Engineer: The target is a bacterial acyl-CoA thioesterase: MLMAVHRFAYRIPLYETDMGQAVYHGNYFHFFELAREACLREIGFPYPRLVAQKLHLAIVEAHCCYRQSLTYNEEIEIISTILQIKSRSLKFRQQLVKSASGQLATDIHLTMVCINADGKPVALPPEFRAQLEAWQGQAELP

The starting nanobody, numbered sequentially along its chain, is: QVQLVETGGGLVQPGGSLRLSCTASGFTVEDYIMTWYRQAPGKQRELVAVILAGDDRANYTDSVRGRFTISRDNTKNMVYLQMNSLKPEDTAVYYCNVISNKSWGQGTQVTVSS

Predicted complex (target, then binder):
Amino acid sequence: MLMAVHRFAYRIPLYETDMGQAVYHGNYFHFFELAREACLREIGFPYPRLVAQKLHLAIVEAHCCYRQSLTYNEEIEIISTILQIKSRSLKFRQQLVKSASGQLATDIHLTMVCINADGKPVALPPEFRAQLEAWQGQAELP
Amino acid sequence: QVQLVETGGGLVQPGGSLRLSCTASGFTVEDYIMTWYRQAPGKQRELVAVILAGDDRANYTDSVRGRFTISRDNTKNMVYLQMNSLKPEDTAVYYCNVISNKSWGQGTQVTVSS
């Protein structure tokens, strides 16, 4: 395990595009979600374990910069890191690059809050927080 | 036309320091996720350091954490790797690249030997 930066590879399928043209800007969130779920799975706390506890990570703030369009059949890579872990929330940074060139196509900051079945904020499960902190500790600079 | 040229390698004693430089042309380093890789004889190329696009956040492989620092100078369009407390196992050819790019430059040789 080299780094606390998660890399997720994906090929843009036809159904994410408008008639084989550019990806609609809202559909980028599908790609970011796939990358986050892969990240959680690989660090040892897959998202279904939250669901089994009747918990969800709700996005409460997103800031997305679209620099380059994406089209059908392009290969991309999403670079994910966690900027902040709080008692009830965490902040992701995800940078989507085109695999052929490394060109940054989209850059997003996401704030997510752990909520229960009633939609109320609750603490991150201790095991989940511990896995996130162990992974993030490899990303912190001196 | 994307070009990256690595410089600053050399022979250094254990415990010494070197600063590697990466000169980029054809693109702006601030807009890309920039990396340093290294390849020791008989080994696969391995990621050493990464710096995010538009951000000074960086990460390192465990064997160099606390000893190496990746940085960039956007005004000179350059990326650096400051290597401190060098060890014989750091001996390798070092390559600068844009993340995901499959084309490699010549690299710069770092040799740590007494």

All structures and outcomes here are computational predictions about the interface, not measurements.

In the binder, Y32 rests against target G102 and Q103, and the A53 backbone hydrogen-bonds to target R93 and Q95. Would Y32->W + A53->S make the binder better?

Analyst: Probably not; it looks far worse, with no reliable binding pose. The larger ring may not fit, or position 53 may need alanine, but the effects can't be separated.

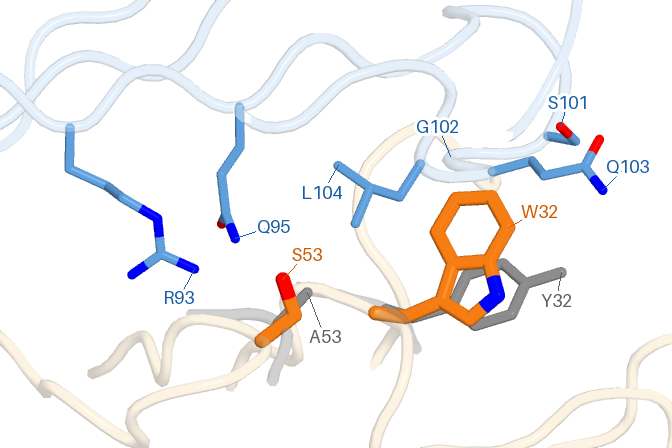
Y32->W + A53->S laid onto the earlier pose near target R93, Q95, G102 and Q103, with old side chains gray, new ones orange and target residues blue. Throughout, dashed lines are the polar contacts of just the one model drawn; the discussion ignores those that don't recur across predictions.

Engineer: Binder S100, in CDR3, hydrogen-bonds to target E77 and touches target S99. Is S100->Y likely to hurt the interaction?

Analyst: Yes, it likely hurts badly. No convincing complex emerges, perhaps because an aromatic ring is too large beside this target loop.

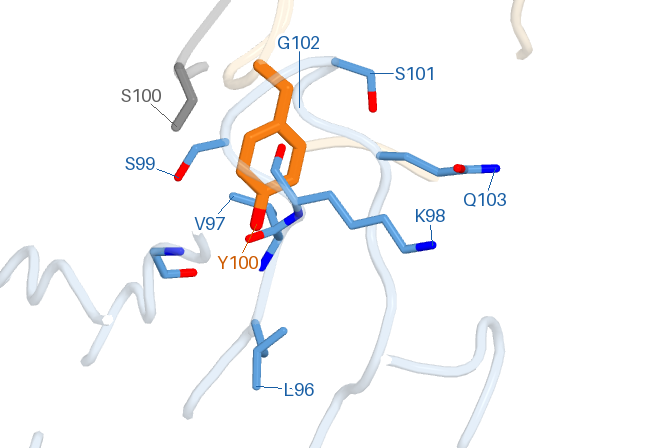
S100->Y laid onto the earlier pose near target E77 and S99.

Engineer: Binder D55, in CDR2, forms a salt bridge with target R93. Is D55->Q deleterious to binding?

Analyst: Yes, it is predicted to be strongly deleterious, leaving the pose uncertain. Glutamine is uncharged, so losing the pairing with arginine is a plausible cause.

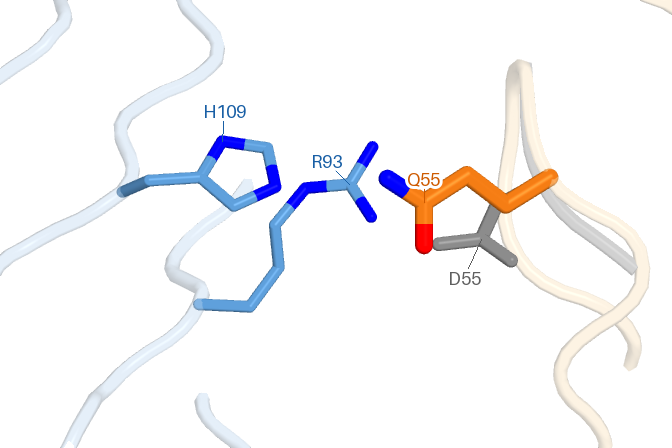
D55->Q laid onto the earlier pose near target R93 and H109.

Engineer: Binder L52 lies against target T81. Would L52->I be an improvement?

Analyst: Probably not; it looks much worse, and the binder can't be placed reliably. Isoleucine branches closer to the backbone, so shape may matter here beyond hydrophobicity.

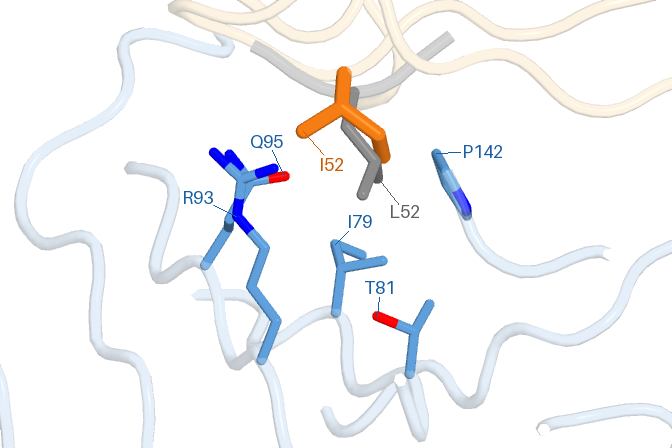
L52->I near target T81, R93 and Q95.

Engineer: Is L52->K + N59->F likely to hurt, given that those residues touch target T81 and M3, respectively?

Analyst: Yes, probably severely, and no dependable pose is found. Lysine may bury a charge, though the phenylalanine could also be responsible.

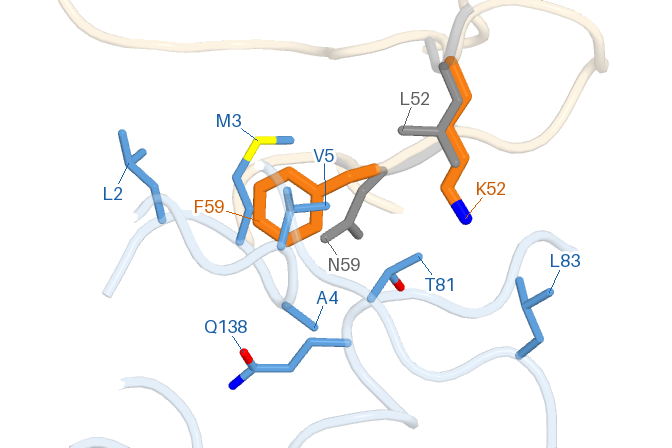
L52->K + N59->F laid onto the earlier pose near target M3 and T81.

Engineer: The starting design is still the running best, with S100 contacting target E77 and S99. Is S100->T deleterious?

Analyst: No; it is predicted to be advantageous and becomes the running best. T100 nestles against target E77, S99 and G102, hydrogen-bonding to the backbones of the last two. Elsewhere, binder D31 gains a backbone hydrogen bond with target L104, while binder Y37 and A53 lose their bonds to target R7 and R93, respectively. Threonine keeps a hydroxyl and adds only a methyl, plausibly filling a space too small for tyrosine.

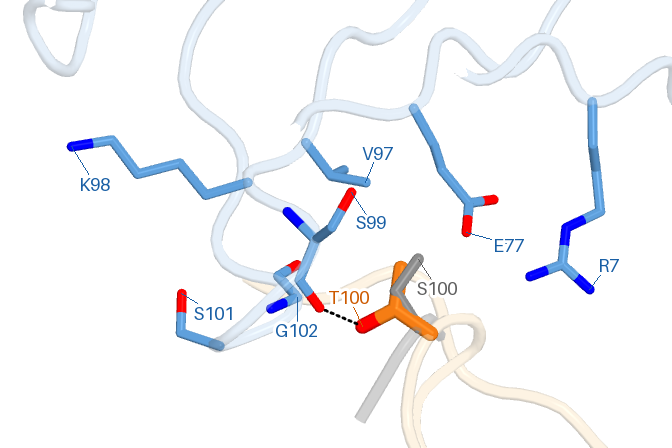
S100->T near target E77, S99 and G102.

Engineer: Binder I33 contacts target I79, Q95 and V97, while binder A53 touches target L104 and bonds through its backbone to target Q95. Would I33->L + A53->V help?

Analyst: Probably not; it looks far worse, with no trustworthy pose. One or both sites may be too snug for a reshaped side chain.

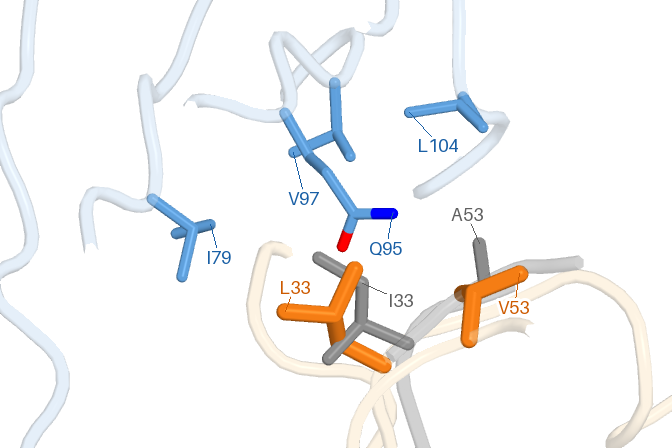
I33->L + A53->V near target I79, Q95, V97 and L104.

Engineer: Binder D31 has its backbone bond with target L104, and binder G54 has no consistent contact. Is D31->N + G54->L likely to weaken the interaction?

Analyst: No, it should help greatly, and both mutations are kept. N31 retains the backbone bond, and L54 reaches target R67, L104 and D107. The pose shifts, bringing binder N59 against target A4 and binder D62 against target L2. Leucine plausibly covers unused surface, though its contribution isn't isolated.

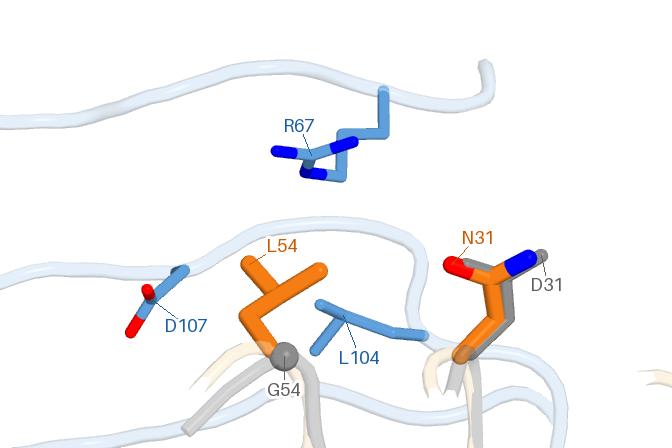
D31->N + G54->L near target R67, L104 and D107.

Engineer: Binder L52 now leans on target R93, the salt-bridge partner of binder D55. Is L52->F + D55->Y deleterious?

Analyst: Yes, severely so in the prediction, which gives no clear pose. The charge pair is removed, and the rings may crowd the arginine.

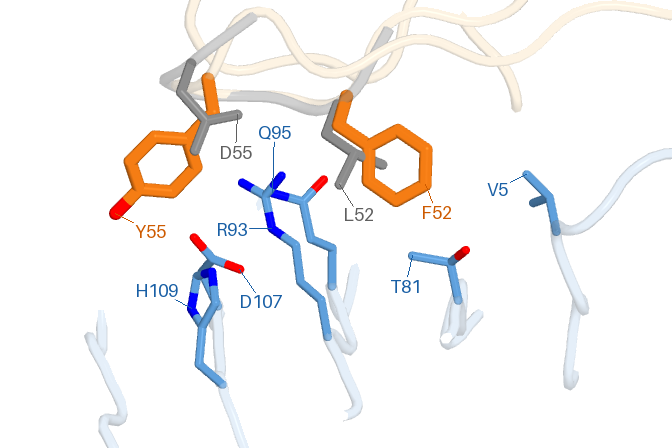
L52->F + D55->Y near target T81, R93 and Q95.

Engineer: Binder D56 has no stable contact, and binder R57 touches target L83. Would D56->G + R57->V make the binder better?

Analyst: Probably, yes, and this mutant becomes the running best. V57 still meets target L83, and G56 only grazes target E140 and P142. Binder L52 and D62 lose their packing against target R93 and L2, respectively. Valine may suit a hydrophobic neighbor better than arginine does, or glycine may relax the loop; the contacts don't settle it.

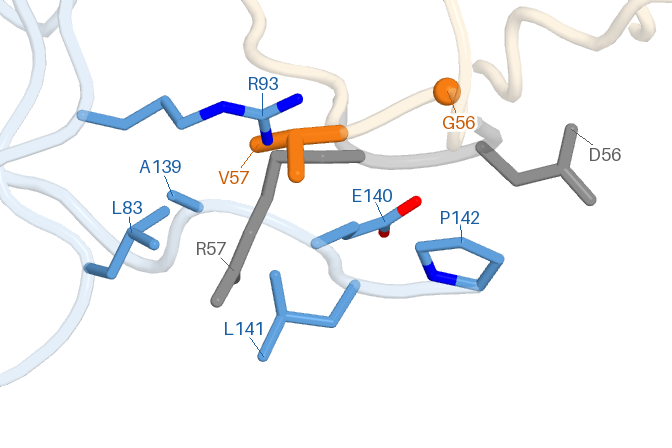
D56->G + R57->V near target L83, E140 and P142.

Engineer: Binder V57 sits on target L83, and binder A58 shares a backbone hydrogen bond with target E140. Is V57->F + A58->Y likely to hurt?

Analyst: Yes, it likely does. F57 reaches target T81, L83 and P142, but Y58 holds no lasting contact, and binder N59 stops packing against target A4. The extra bulk may displace this stretch of backbone.

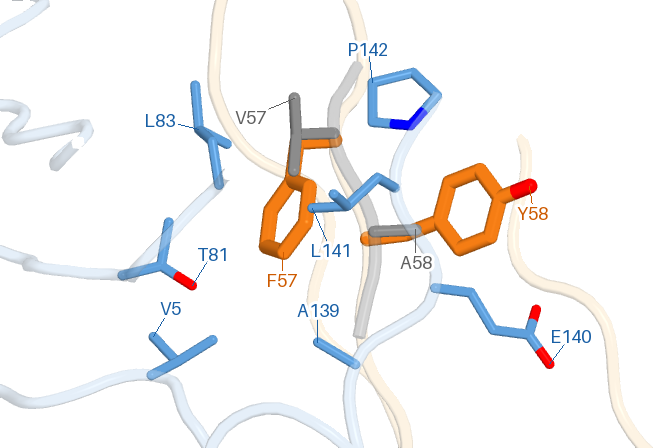
V57->F + A58->Y near target T81, L83, E140 and P142.

Engineer: Binder I33 rests on target I79 and V97, while binder G56 brushes target E140 and P142. Is I33->V + G56->D deleterious?

Analyst: No, it is predicted to be about neutral, and the running best stays. V33 only skims target I79, Q95 and V97, and D56 has no steady partner. Both positions seem to allow some latitude, unless the effects cancel.

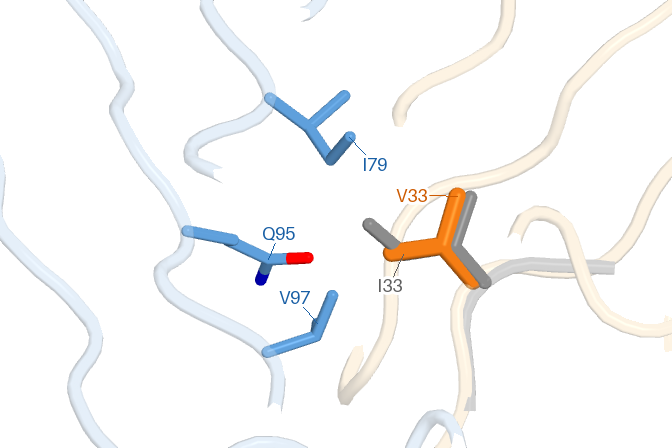
I33->V near target I79, Q95 and V97.

Engineer: Binder N59 touches target A4. Would N59->R improve the binder?

Analyst: Probably, yes, and it is carried forward. R59 lies along target A4, V5 and T81, hydrogen-bonding to target T81, Q136 and the I82 backbone. Binder Y37 regains its bond to target R7, and binder V50 and V98 pick up target M3 and G102, respectively. Arginine's long stem and polar tip likely reach partners that asparagine cannot.

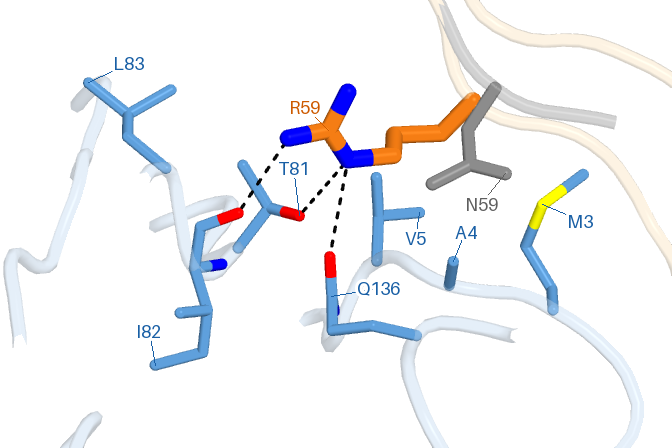
N59->R near target A4, V5, T81, I82 and Q136.

Engineer: Binder N31 pairs backbones with target L104, and binder L52 now contacts target Q95. Is N31->Y + L52->K likely to harm the interaction?

Analyst: Yes, probably by a lot; no credible pose remains. Lysine again may be a poor substitute for a packed leucine, but it never appears alone, so tyrosine may share the blame.

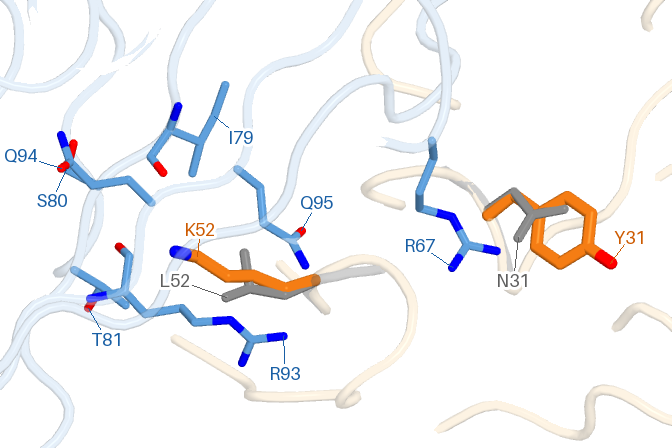
N31->Y + L52->K laid onto the earlier pose near target R67, R93 and Q95.

Engineer: Binder D55 still pairs with target R93, and binder V57 touches target L83. Is D55->G + V57->I deleterious to binding?

Analyst: Yes, it is predicted to be deleterious. I57 stays against target L83, but G55 loses the salt bridge. Binder R59 also loses packing with target T81 and its bond to target Q136, and binder Y37 lets go of target R7. The missing charge is a likely cause, consistent with D55->Q.

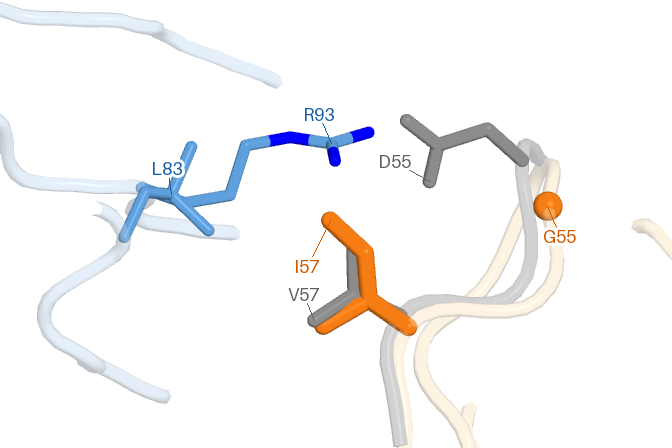
D55->G + V57->I near target L83 and R93.

Engineer: Which design is best overall?

Analyst: The one carrying D31->N + G54->L + D56->G + R57->V + N59->R + S100->T, predicted to be far better than the start, with a confidently modelled interface: QVQLVETGGGLVQPGGSLRLSCTASGFTVENYIMTWYRQAPGKQRELVAVILALDGVARYTDSVRGRFTISRDNTKNMVYLQMNSLKPEDTAVYYCNVITNKSWGQGTQVTVSS

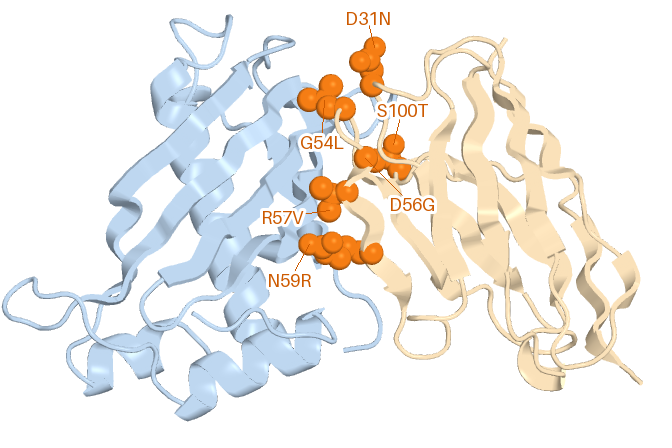
The whole final complex, with the target pale blue, the binder pale orange and side chains that differ from the start as orange spheres.

Engineer: What does this target want from a binder?

Analyst: The predictions favor an interface carried largely by CDR2: a negative charge at 55 for target R93, leucine at 52 beside target Q95, and arginine at 59 reaching target T81, I82 and Q136. Leucine at 54 against target L104 and valine at 57 against target L83 also look favorable, though each arrives with a second mutation.

In CDR3, they favor a small, hydroxyl-bearing threonine at 100 against target S99 and G102, with binder I99 on target R7 and I79. CDR1 supplies a backbone bond from 31 to target L104, tyrosine at 32 against target G102 and Q103, and a branched hydrophobic residue at 33 over target I79 and V97.

They argue against removing the charge at 55, replacing L52 even with isoleucine, or placing tyrosine at 100. Paired mutations also caution, less certainly, against enlarging A53 or putting aromatic rings at 57 and 58.